Mutating a minibinder against a Flavonifractor MinC domain protein

The target was a protein from Flavonifractor annotated as containing the C-terminal domain of the septum formation inhibitor MinC.

Its sequence, possibly a single domain, was: MGDDAWIFDDAIACNDAYVDKGSSLFGESVACGNAYVSQNSALSAHARAEDDAYIRGSNLCGHARVSDCGMVLDSPDTGRAPILSGTSAVYGRVCGDVHLTDTALIISGEEICNDSLDTLVMDGKGRSVIRDPSRDELAPQEPEPQQKGHKERGQSR

The starting minibinder, 87 residues long, was: NLLNLRLKNILDLFSRRFGKKAKKEVKEMEDVFKKSGGKISKKDIAKMMKSQEKMWDKLNSSQQITAQRITATMIKVFQEMTKEMSQ

Predicted structure:
Amino acid sequence: MGDDAWIFDDAIACNDAYVDKGSSLFGESVACGNAYVSQNSALSAHARAEDDAYIRGSNLCGHARVSDCGMVLDSPDTGRAPILSGTSAVYGRVCGDVHLTDTALIISGEEICNDSLDTLVMDGKGRSVIRDPSRDELAPQEPEPQQKGHKERGQSR
Amino acid sequence: NLLNLRLKNILDLFSRRFGKKAKKEVKEMEDVFKKSGGKISKKDIAKMMKSQEKMWDKLNSSQQITAQRITATMIKVFQEMTKEMSQ
């Protein structure tokens, strides 16, 4: 149990999967194969990271899957990260504030990068760009915001 | 206790946004928080995540997008709490 990773009750990390740096697995989620899940990523519900999947700073839920050599990455420029849900799947590369839901599919060789502050939503039927009101409530744009990156010092650390 | 305050605020957001459609699931999360007495355990975190997943299943697509964003923030709080547990 150190600072590296947390695996909660029904979740499984198996094979040569590597889960670290504050990442967490919840529900019935699975990291297997050679999957790499790090830097405060979270898998929940029935999400899966398989094969040579690489997940950084991102959240998977529902029945989302990252397989083959899929990559799902937070954006160093904006600090925003993908969220995968529904039955979406990534075999290619996704970076930034991209919500993949429903039947969205990123195939091998495809790359979707959103380095803007808006949210790109992909649902398998098309693309849309929205400003999510709850994101604005939670964004660290205010001086002492609610979620300000609580990477708040660890005054308690 | 800043992490507990943040978690309380997140639960209030779930209640305000989804309290009618997912009253049971929001109540479950609130009850786990109250019973913890300010000391959230690993089992408490797992219970709250399970209730959140049930709540999500009751929401329409627009609500699900909002819920996913709020959940992502809640997970960050849980991750900070687990770091404190290892101390």

The target's site ran from the aromatic residues W6, F8 and F26, across loops carrying N40 and I83, to H99 on a strand and L138 in a helix. The binder faced it with its third and fourth helices. Every structure and binding effect described here was a computed estimate, and none was measured. Each trial mutated the best design so far, which I will call the template.

The first trial made the mutation I65S in the binder's fourth helix, and the complex was predicted to form less readily. Isoleucine had rested against the target's H99, whereas the serine variant could not be placed reliably. A small polar side chain probably offered the histidine ring too little surface.

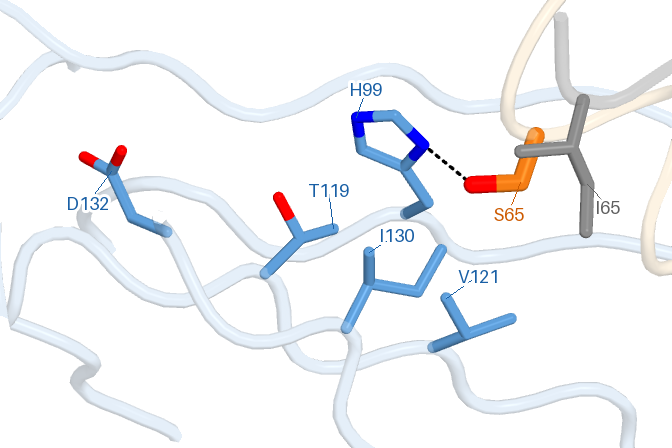
I65S near the target's H99 and V121, with the old side chain gray, the new one orange and target residues blue. Dashes in these pictures mark polar contacts in a single prediction; the text goes by what most predictions agree on, which may be fewer bonds.

With L2I, in the first helix, modelled binding roughly paralleled the template's. Neither side chain made a lasting contact with the target, so exchanging similar hydrophobic residues there presumably mattered little. The template kept its leucine.

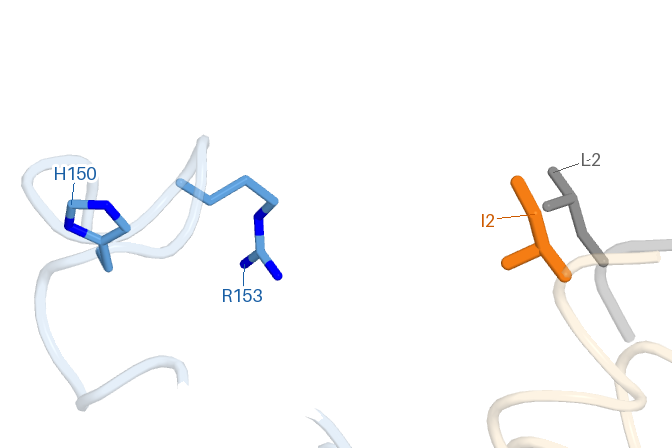
L2I with the target's H150 and R153.

After I65Y and Q68K, both in the fourth helix, predicted affinity was far lower. The original residues had lain against the target's H99 and I83, respectively, and the variant had no dependable binding position. The bulky ring or the new positive charge may have fitted poorly, but their effects could not be separated.

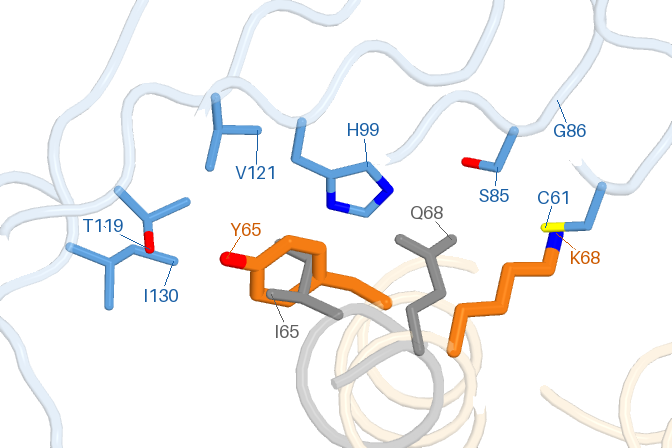
I65Y and Q68K with the target's C61, S85, H99 and V121.

Pairing R6G in the first helix with A72N in the fourth, the next variant lost computed strength against the template. The binder's R6 had no consistent partner, and A72 only grazed the target's N59 and I83. No trustworthy arrangement emerged. Glycine might have destabilized its helix, or asparagine might have crowded the interface.

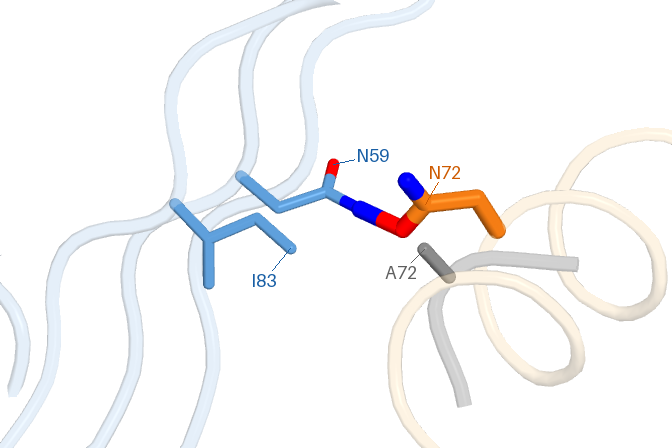
A72N beside the target's N59 and I83.

The T82M variant, changed in the fourth helix, was expected to bind far more tightly than the template. Threonine had touched and hydrogen-bonded to the target's W6. Methionine gave up that bond but lay against both W6 and F8, suggesting that this aromatic pair preferred a long, flexible, nonpolar partner. T82M was carried forward.

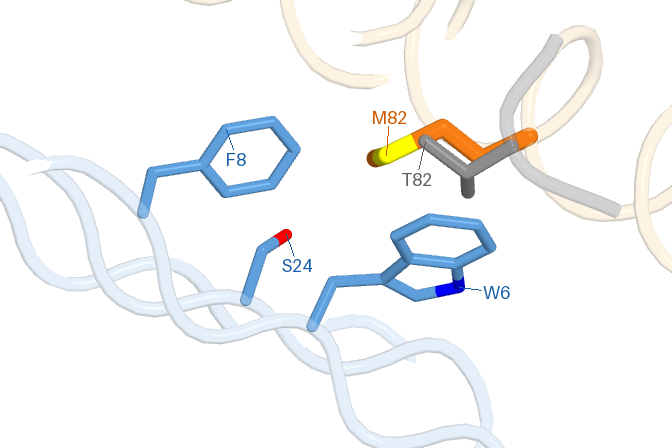
T82M with the target's W6, F8 and S24.

With S61R and A72E, both in the fourth helix, the predicted grip was looser than before. Replacing residues that scarcely reached the target, arginine formed salt bridges with its D102 and D123, and glutamate hydrogen-bonded to its N59. However, the binder's Q79 lost its hold on the target's N40, and the binder's I75 left the target's A42. Those losses may have outweighed the new bonds, and the pair was dropped.

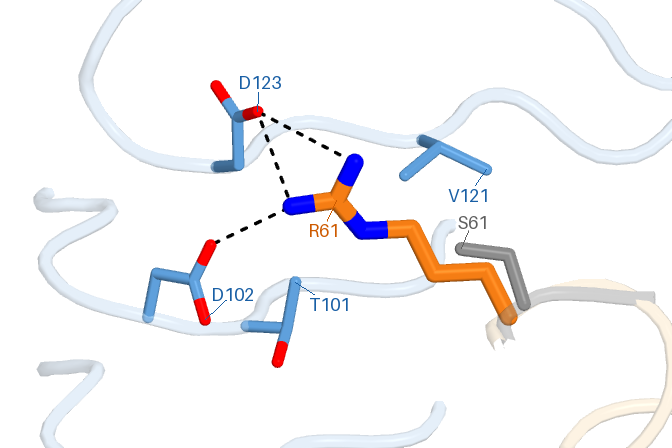
S61R with the target's D102 and D123, the old binder overlaid on the new pose.

When the binder underwent K42Y in the third helix and S61L in the fourth, the complex was predicted to form less readily. Lysine had covered the target's W6 and F8, but tyrosine met only F8, and the binder's I45 lost contact with that ring. Leucine merely brushed the target's T101 and D123. Poorer coverage of the aromatic pair was a plausible cause, and neither mutation stayed.

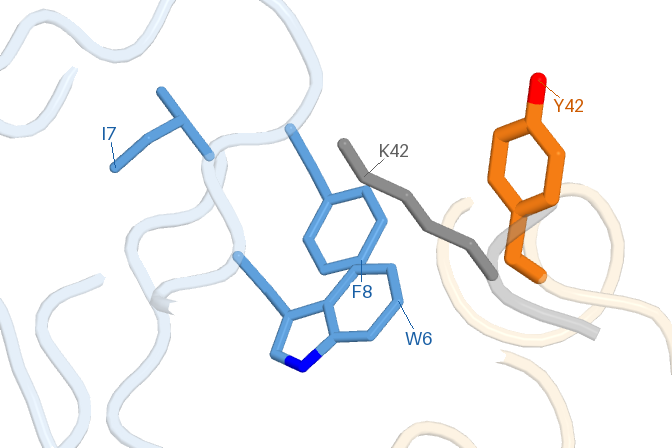
K42Y with the target's W6, I7 and F8.

Next came A46K in the third helix and Q79H in the fourth, and modelled binding greatly underperformed the template's. Lysine gained a salt bridge with the target's D9. Glutamine, though, had hydrogen-bonded to the target's backbone at G22, N40 and S41, and histidine kept only the G22 backbone bond, while also bonding to S24 and N40. Its rigid ring probably could not reproduce the amide's fit, although lysine may have shared the blame. Both were discarded.

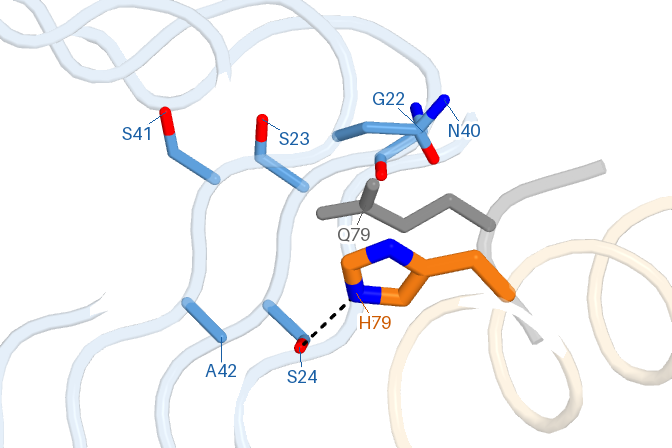
Q79H among the target's G22, S24, N40 and S41.

After M82D, computed affinity was far lower. Methionine's packing against the target's W6 and F8 gave way to a complex too uncertain to interpret. A short, charged side chain is costly to pull out of water, so the result fitted the apparent nonpolar preference here. Methionine remained.

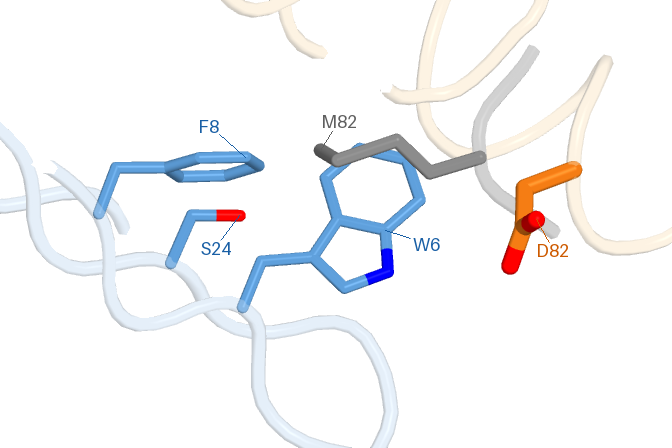
M82D with the target's W6, F8 and S24.

The variant carrying A46M and Q68D gained predicted strength over the template. Alanine had hardly reached the target's F8 and D9, whereas methionine settled against both. By then, the binder's Q68 hydrogen-bonded to the target's S85 and H99, and aspartate kept those bonds with less packing. The binder's neighboring R69 also gained a hydrogen bond to H99. Either better aromatic coverage or a better polar network could have helped, and both mutations entered the template.

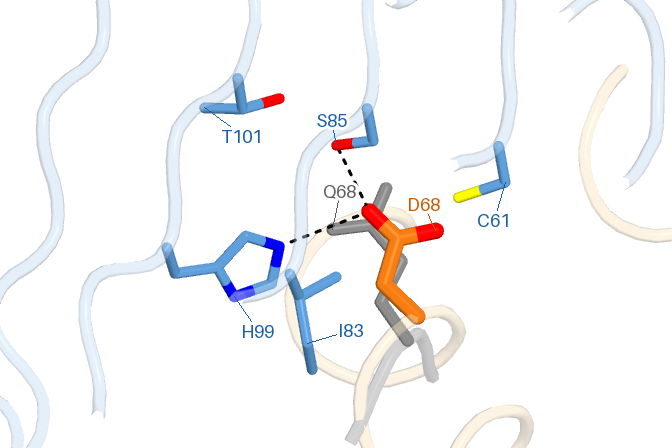
Q68D with the target's C61, S85 and H99.

The variant with R69D and K76Q, both in the fourth helix, was expected to bind far less tightly. Arginine had made a salt bridge with the target's D97 and hydrogen bonds to its H99 and T119. Aspartate only skimmed I83 and H99, and brought negative charge toward an acidic surface. Binder position 76 had no stable contact either way, making the lost arginine the likelier cause. The template stood.

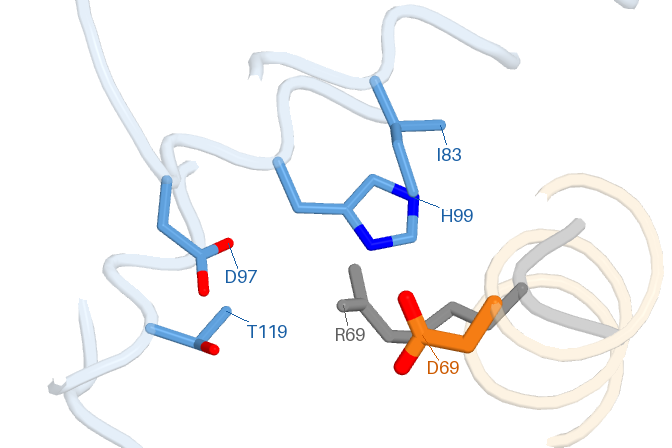
R69D with the target's I83, D97, H99 and T119.

With I70Y and T73E, also in the fourth helix, the modelled grip was tighter than before. Neither position had steadily engaged the target in the template. Now tyrosine leaned on the target's S134 and hydrogen-bonded to E137, while glutamate lay against L138, as did the binder's I10. Broader contact with this target helix probably explained the gain, and the two were kept together.

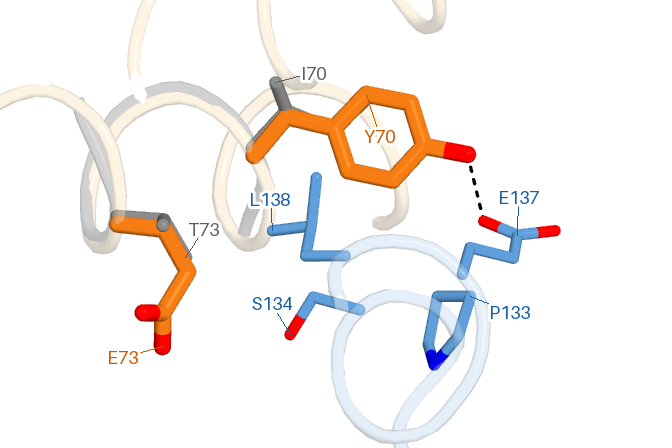
I70Y and T73E with the target's S134, E137 and L138.

When the binder took L13Y in the first helix and D68P in the fourth, the complex was predicted to form far less readily. Tyrosine retained leucine's contact with the target's E137 but not with L138. Proline lost the hydrogen bonds to the target's S85 and H99, and the binder's R69 lost its own bond to H99. Proline may also have distorted the helix. Neither was kept.

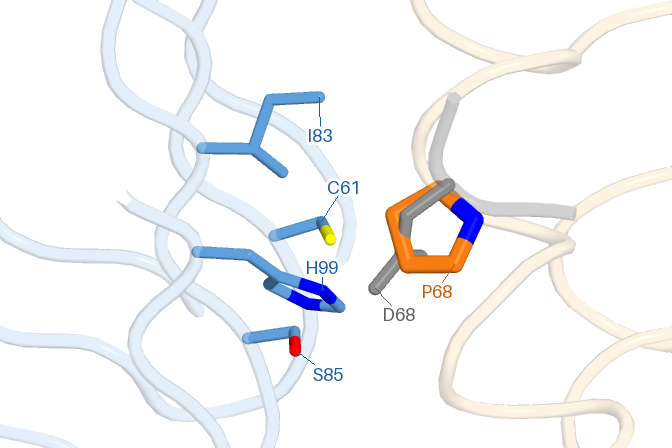
D68P with the target's I83, S85 and H99.

For E53Q, in the third helix, computed binding roughly paralleled the template's. Both side chains rested on the target's A45, and glutamine exchanged a hydrogen bond to that residue's backbone for one to the target's H46. The charge therefore seemed dispensable, though the template retained glutamate.

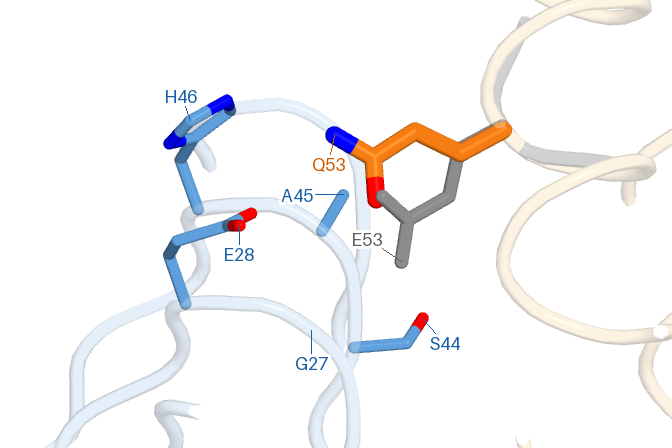
E53Q with the target's A45 and H46.

After L13M and I65L, predicted affinity was lower. Methionine lost the contacts that the binder's L13 had made with the target's E137 and L138, and the binder's R17 lost its salt bridge to E137. At position 65, leucine still met the target's H99 and T101 and added V121. This pointed toward a loosened first helix, but the binder's R69 also lost contacts, so the cause remained uncertain. The template was unchanged.

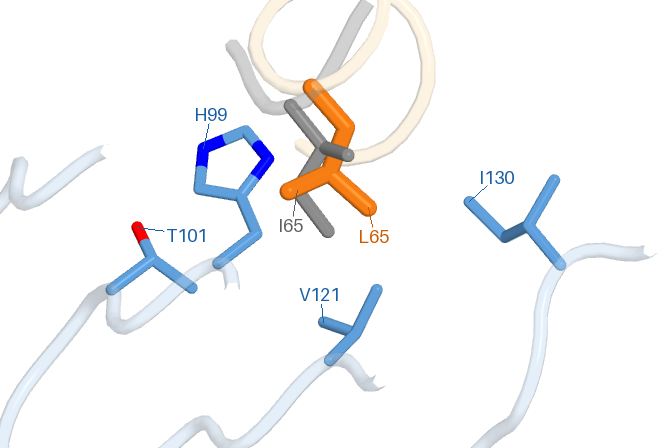
I65L with the target's H99, T101 and V121.

With I45F in the third helix and Q79A in the fourth, the modelled interaction lost a great deal of strength against the template. Isoleucine had spanned the target's F8 and F26, while phenylalanine reached only F26. Alanine abandoned all of glutamine's hydrogen bonds to the target. Both losses plausibly contributed, and the pair was rejected.

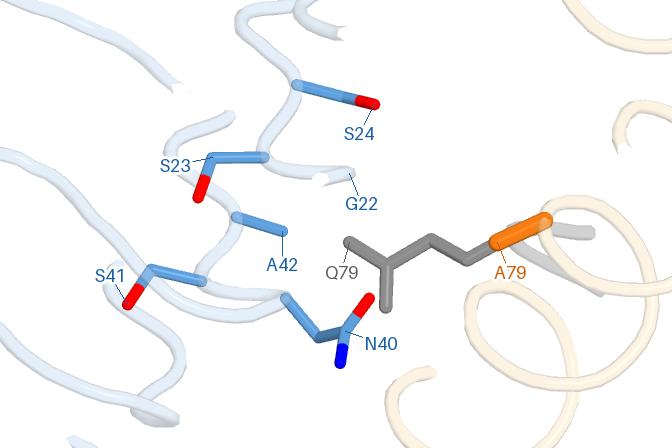
Q79A with the target's G22, S24, N40 and S41.

The best design thus carried A46M, Q68D, I70Y, T73E and T82M. It had a confidently modelled interface and was predicted to bind far better than the start.

Its sequence was: NLLNLRLKNILDLFSRRFGKKAKKEVKEMEDVFKKSGGKISKKDIMKMMKSQEKMWDKLNSSQQITADRYTAEMIKVFQEMMKEMSQ

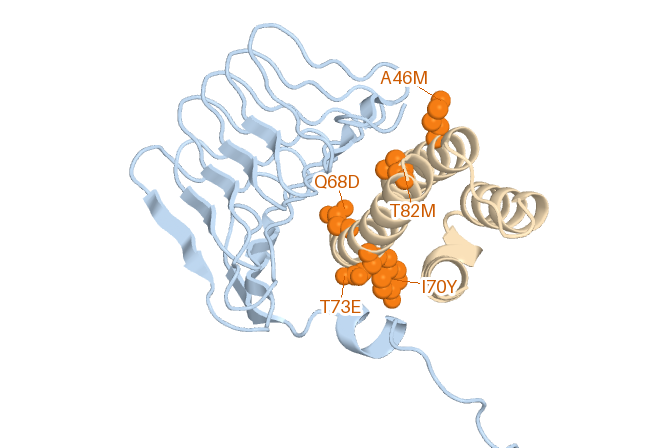
The whole final complex, with the target pale blue, the binder pale orange and side chains differing from the start as orange spheres.

So what did this target want from a binder? Over its W6, F8 and F26, the predictions favored nonpolar packing, most clearly from methionine at binder position 82, supported by the binder's I45, M46, M49 and I75 and the long chain of K42. In the middle they favored well-fitted polar groups: glutamine at 79 for the target's loop backbone, a hydrogen-bonding residue such as aspartate at 68 for its S85 and H99, and arginine at 69 for its D97, with isoleucine at 65 alongside. At the target's helix around E137 and L138, they favored the binder's L13, R17, Y70 and E73.

Most of these preferences were inferred from contacts or paired mutations. The clearest things to avoid were aspartate at 82 and serine at 65. With less certainty, the predictions also argued against proline at 68, charge reversal at 69, replacing Q79, aromatic swaps at 42 and 45, and new salt bridges that came at the expense of existing backbone hydrogen bonds.